# Redesigning a minibinder against Stage 0 sporulation protein A homolog

The target is Stage 0 sporulation protein A homolog: MIKILIVDDSSFSQRITANLIRKFLSDVDLYFANDGQEGLEAYKSINPDYTFVDLLMPKISGKEMIEFIKKFENDAKIIVVSADVQKSVREDMEVLGIMSFINKPFNEDKAKIICDMIRNDLK

The starting minibinder is: MARAREIIRAVIRRFEEHYPKFKDNPNILSDYEALKILFYDMEGDLSDEEWEELADDAEEYLEKLKAAQ

Modelled complex:
């Protein structure tokens, strides 16, 4: 059973991400957090195999959440899903060692790609 | 489910009427695009309960946008 945490303050985005992951991955347990603080708490409690993080969230931003996680678990498998298309933002995330950066909208083609990456990672 | 779909369609129309105000806000545009994806592209993927929840979320979203003006 693959544990996946989805951190996004948009219920619309959470619903899209959850439905697409379930469509292309079998045997998944999905967990949700609505902001970076809740996401960090959920990460520590659940110990997910993969974490999908939106960068633009209230309170603790997605970037800050990722920085905190990487301090405790440098090998954390984090997938960024963001509406922010700035090149500097993508570069900052690559320096943090994320698994993948996905520009919103998260659609079927992008879901196939990331779910293939996850399947290959689990081998 | 029919009522939920009418509510969501009305929220989408309301958003489109005010699009010039929001076109430069990537979070609002992303939420609008996500709502449209759920409504138009993922119709078969949502249960009746999920449709009702989406309608509630869409109305709440619209109220938050109005309060922020």

All structures and binding effects described here are computer predictions, not measurements.

## D57N

The first candidate carries D57N, in the binder's third helix, and scores below the starting design. The aspartate forms a salt bridge with target R15 and a hydrogen bond to target S11. Asparagine makes neither and simply rests against the target's F12 and R15. The two side chains are nearly the same size, so the missing charge is the likely cause. The starting design remains the current lead.

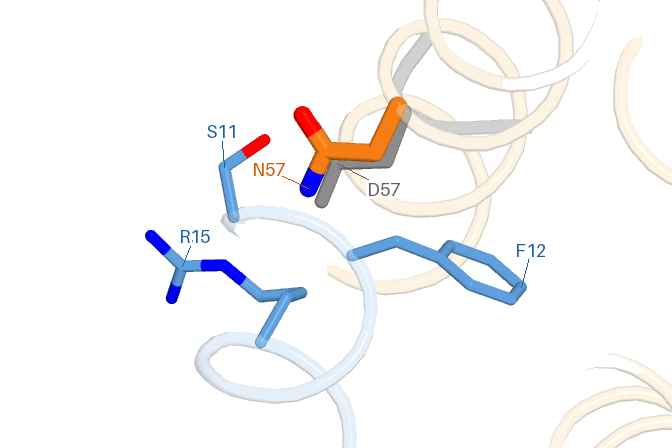
D57N near target S11, F12 and R15, with the old binder laid onto the new pose, the old side chain in gray, the new one in orange and target residues in blue. The close-ups each come from a single predicted structure, whose polar contacts are dashed; the text follows the consensus of the predictions, so the two can differ.

## N27F

N27F, in the second helix, comes out ahead in the prediction. Asparagine reaches only target L56, while phenylalanine spreads across L56, M57 and P58. A broad, nonpolar ring plausibly suits this hydrophobic loop better than a small amide does. Contacts also shift elsewhere, with binder A34 meeting target S13 and binder D57 losing its hydrogen bond to target S11. This candidate becomes the current lead.

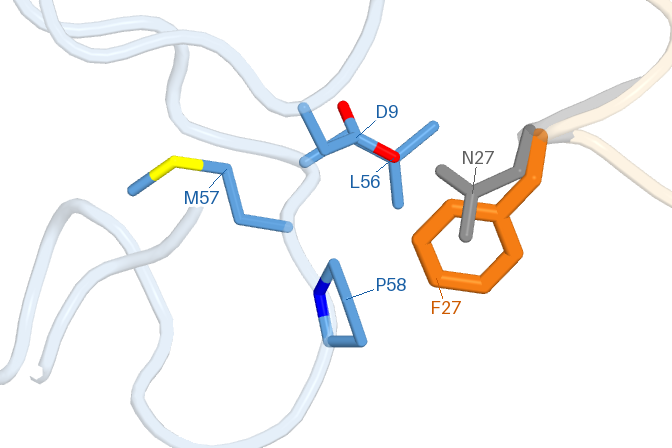
N27F beside target L56, M57 and P58, with the old binder laid onto the new pose.

## D57N with F27 in place

Made on the new lead, D57N ranks lower again. The salt bridge to target R15 gives way to a simple contact with target F12. The same result in two backgrounds strengthens the case for a negative charge here.

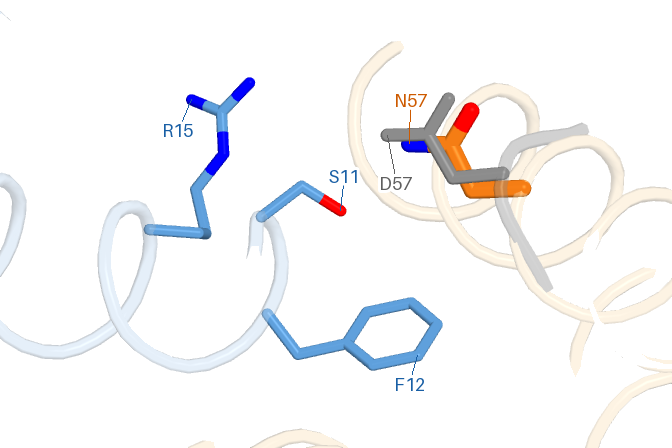
D57N with target S11, F12 and R15.

## D31Y

D31Y, in the second helix, scores far below the current lead. The aspartate hydrogen-bonds to target S10 while lying against target F12. With tyrosine, the binder cannot be placed reliably on the target, so there are no new contacts to read. The ring may be too large for the space.

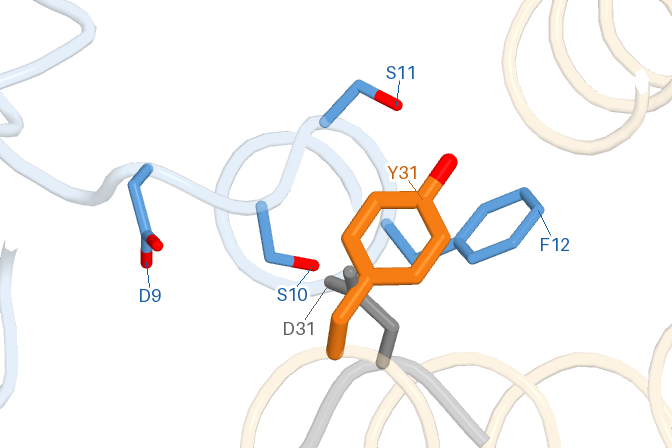
D31Y near target D9, S10, S11 and F12.

## I37V/E53I

The pair I37V/E53I is predicted to be harmful. In the second helix, valine keeps the contact that I37 makes with target I16. In the third, isoleucine only grazes target R15, where E53 forms a salt bridge. The lost charge pair is the more visible change, but this candidate cannot separate the two replacements.

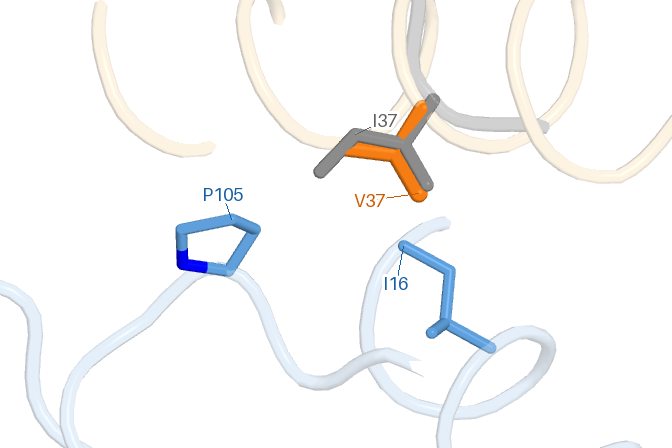
I37V with target I16 and P105.

## D31L

D31L comes out far behind in the prediction, and no dependable bound arrangement emerges. Leucine branches at the same point as aspartate, but it is bulkier and its side chain cannot hydrogen-bond to target S10. Having target F12 next door apparently does not make this a place for a greasy residue.

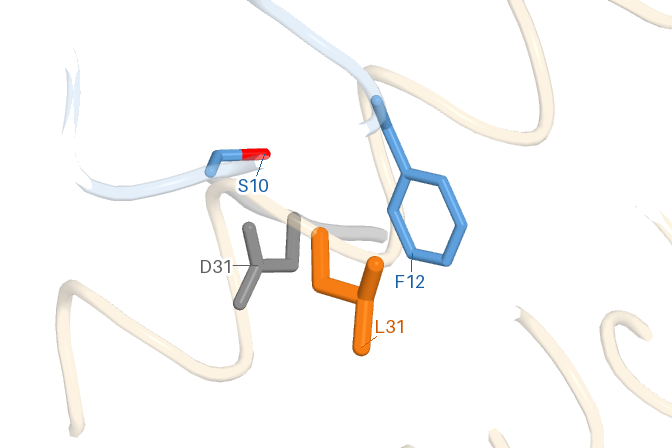
D31L laid onto the earlier design's pose, beside target S10 and F12.

## L35D

L35D, in the second helix, ranks far lower than the current lead. Leucine lies against the ring of target F12, whereas the aspartate version has no trustworthy placement. Burying a charge beside an aromatic ring is costly, which may explain the result.

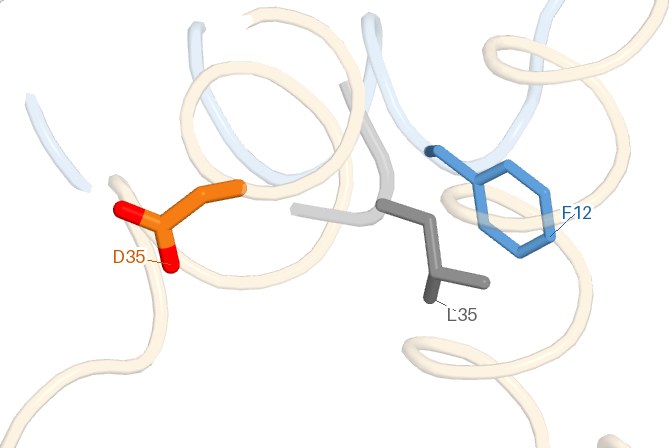
L35D laid onto the earlier design's pose, next to target F12.

## E53R

The charge reversal E53R scores below the current lead. Glutamate pairs with target R15, while arginine hardly meets it, and a new contact between binder L54 and that target residue does not make up the difference. Together with I37V/E53I, this suggests that position 53 is useful for its negative charge.

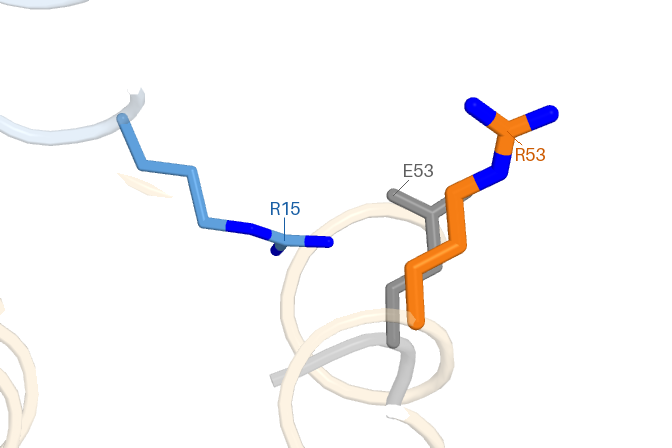
E53R and target R15.

## A2R

A2R, in the first helix, ranks about level with the current lead. Neither alanine nor arginine holds a steady contact with the target. Binder P26 loses touch with target L56, at no evident cost. The replacement is not kept.

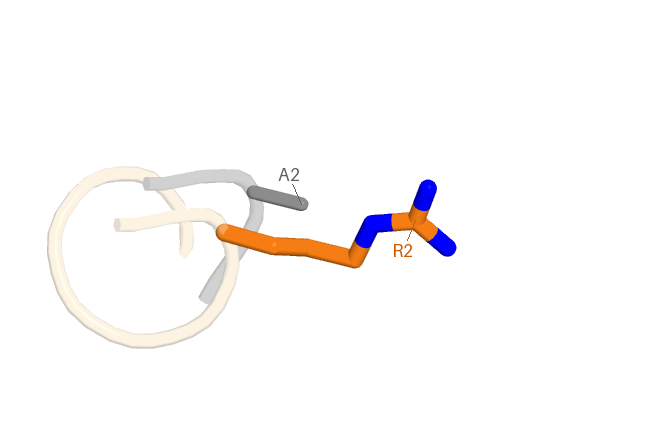
A2R, with no target residue close enough to draw.

## L29M

L29M is predicted to be harmless, though no help either. The position belongs to the second helix, which supplies much of the interface, yet neither side chain engages the target consistently. The current lead keeps its leucine.

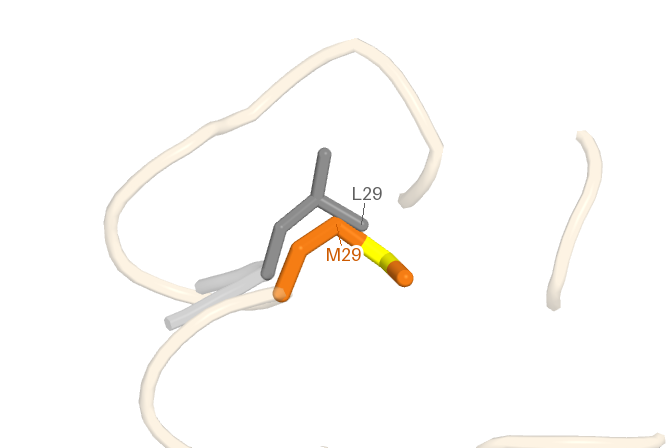
L29M, with no target residue within drawing range.

## D31V

D31V ranks lower than the current lead. Valine still touches target F12 but gives up the hydrogen bond to target S10, and binder A34 parts from target S13. The setback is smaller than with tyrosine or leucine. One reading fits all three: losing the hydrogen bond hurts, and extra bulk hurts further.

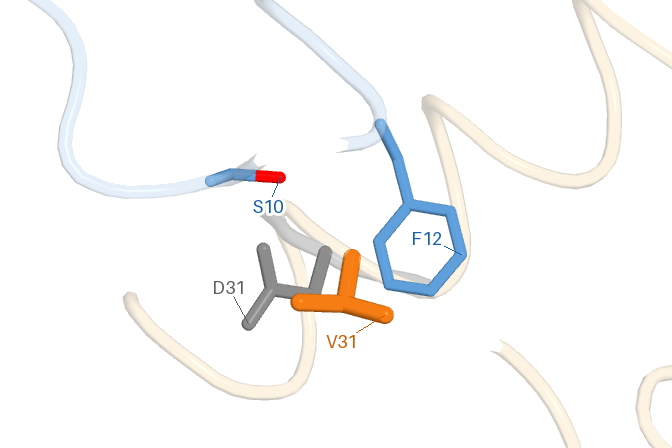
D31V beside target S10 and F12.

## F27L/L38F

F27L/L38F scores far below the current lead. Before the swap, binder F27 covers target L56, M57 and P58, and binder L38 nestles among target F12, R15 and I16. Afterward, the modelled complex is too uncertain to interpret. Less coverage at 27, crowding at 38 or both could be responsible.

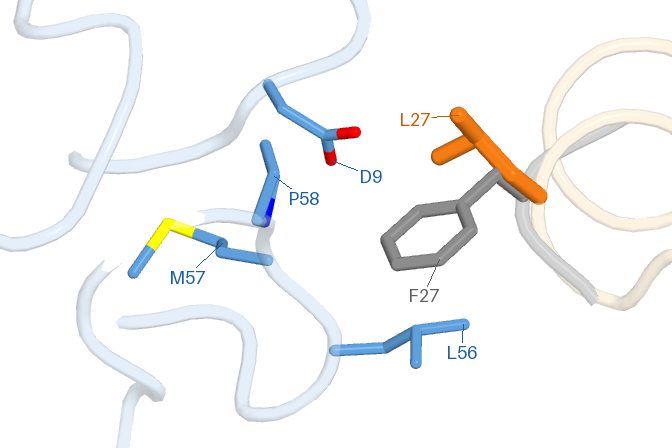
F27L laid onto the earlier design's pose, near target L56, M57 and P58.

## D57N/Y61F

D57N/Y61F, both in the third helix, comes out behind in the prediction. Phenylalanine meets target F12 just as tyrosine does. N57 touches that ring too and hydrogen-bonds to target S11, but the salt bridge with target R15 is gone. D57N alone already ranks lower, so Y61F evidently does not rescue it, and its own effect stays unclear.

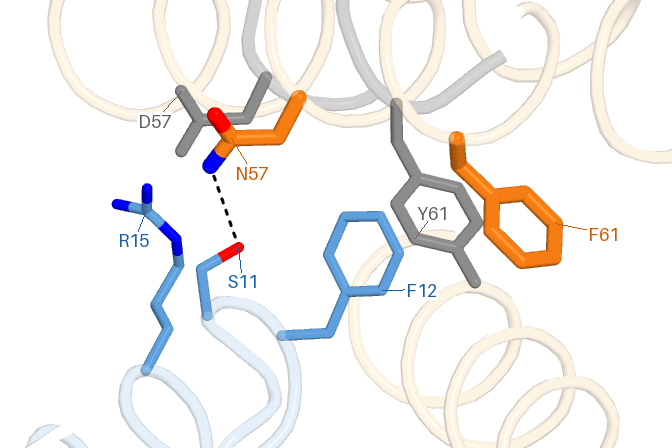
D57N/Y61F with target S11, F12 and R15.

## S30K

S30K, in the second helix, scores above the current lead. Serine offers a hydrogen bond to target K104. Lysine instead reaches an acidic cluster on the target, forming salt bridges with D8, D9 and D54. It also lies along target S10 and hydrogen-bonds to the backbone of target L56.

Its positive charge sits near that of target K104, but attraction to the surrounding carboxylates appears to outweigh the repulsion. S30K joins N27F in the current lead.

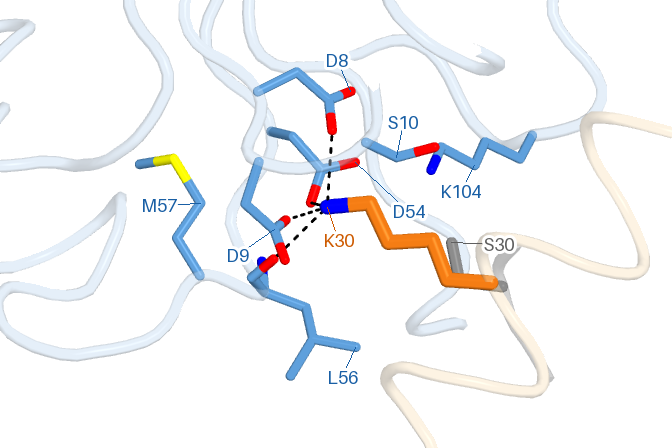
S30K among target D8, D9, S10, D54, L56 and K104.

## A34I/D57L

A34I/D57L is predicted to be harmful. The small A34 fits against target F12 and S13, whereas isoleucine only brushes these and their neighbors. L57 lies against target S11, F12 and R15 but cannot form the salt bridge.

Other contacts rearrange: binder I37 moves from target I16 to P105, and binder L38 leaves target F12. Added bulk at 34 may be displacing the helix, though its effect cannot be separated from the lost charge at 57.

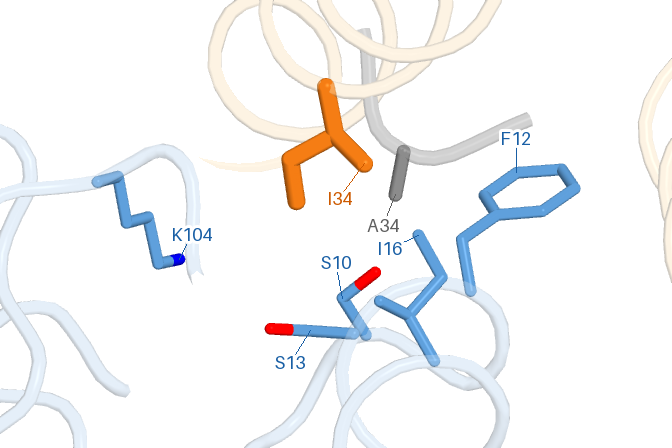
A34I amid target S10, F12, S13, I16 and K104.

## L29M/L54I

L29M/L54I ranks higher than the current lead. M29 still has no lasting contact with the target. In the third helix, binder I54 keeps leucine's contact with target F12 and adds one with R15. Nearby, binder D57 regains its hydrogen bond to target S11 and touches F12, while binder M42 loses target L20.

Since L29M alone makes no difference on an earlier lead, L54I is the likelier contributor, perhaps because its different branching fits this surface more closely. Both replacements are carried forward.

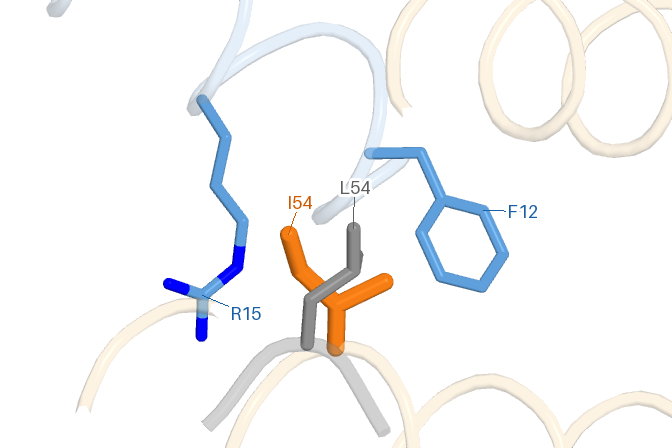
L54I beside target F12 and R15.

## A2R/L62R

A2R/L62R scores about the same as the current lead. These positions, in the first and third helices, have no stable target contacts before or after. Positive charge with no partner seems to offer little, and neither arginine is kept.

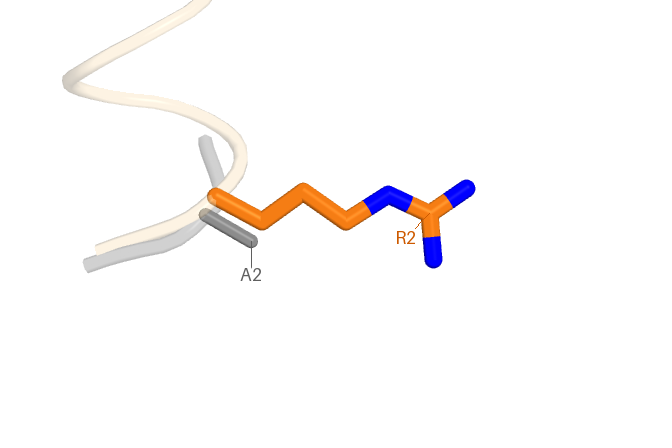
A2R, with no target residue near enough to show.

## D45S

D45S, in the second helix, comes out roughly even in the prediction. Aspartate forms a salt bridge with target K23 but also sits near the negative target E108. Serine trades both for a backbone hydrogen bond with target N19. The gains and losses may cancel, and D45 stays.

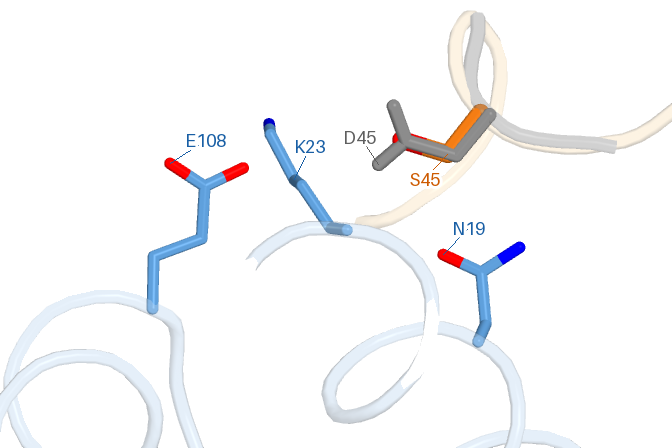
D45S with target N19, K23 and E108.

## L38Q/D57V

L38Q/D57V ranks far lower than the current lead, and no convincing complex is predicted. Glutamine puts a polar amide where L38 meets target F12, R15 and I16. Valine removes the carboxylate that links D57 to target S11 and R15. Either could be damaging, and their shares are unknown.

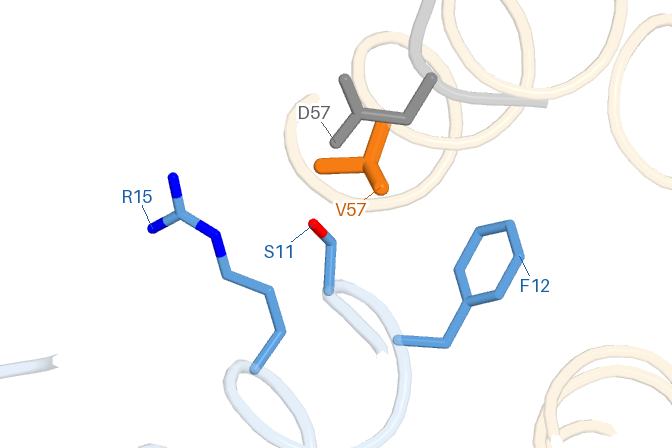
D57V near target S11, F12 and R15.

## The final design: N27F/L29M/S30K/L54I

The best candidate overall carries N27F/L29M/S30K/L54I. It scores far above the starting design, and its interface is predicted with confidence.

Its sequence is: MARAREIIRAVIRRFEEHYPKFKDNPFIMKDYEALKILFYDMEGDLSDEEWEEIADDAEEYLEKLKAAQ

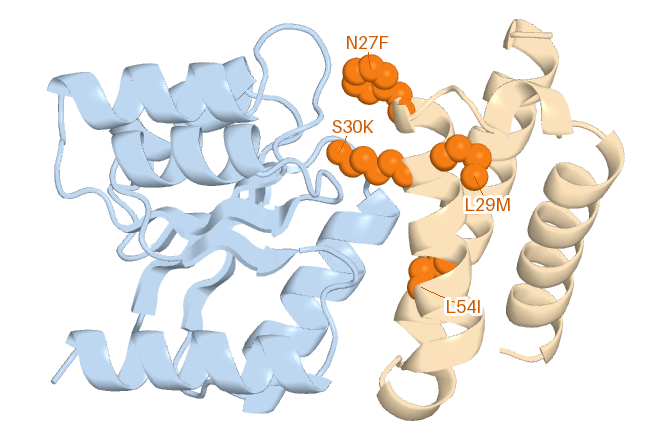
The whole final complex, with the target in pale blue, the binder in pale orange and side chains that differ from the start as orange spheres.

## What this target wants from a binder

The predictions favor a hydrophobic center around target F12 and I16, built from binder A34, L35, I37, L38 and M42 in the second helix and I54 and Y61 in the third. Beside it, they favor an aromatic ring at binder position 27 to cover the target's L56, M57 and P58.

Around that center, they favor charges with specific partners. Binder K30 reaches target D8, D9 and D54, binder E53 and D57 pair with target R15, and a compact aspartate at binder position 31 hydrogen-bonds to target S10. Binder positions 2, 29, 45 and 62 tolerate the replacements tried.

The predictions disfavor nonpolar or bulky side chains at binder position 31, an acid at 35, and loss of the negative charge at 53 or 57. Enlarging A34 or replacing L38 also looks risky, although those changes are seen only alongside other replacements.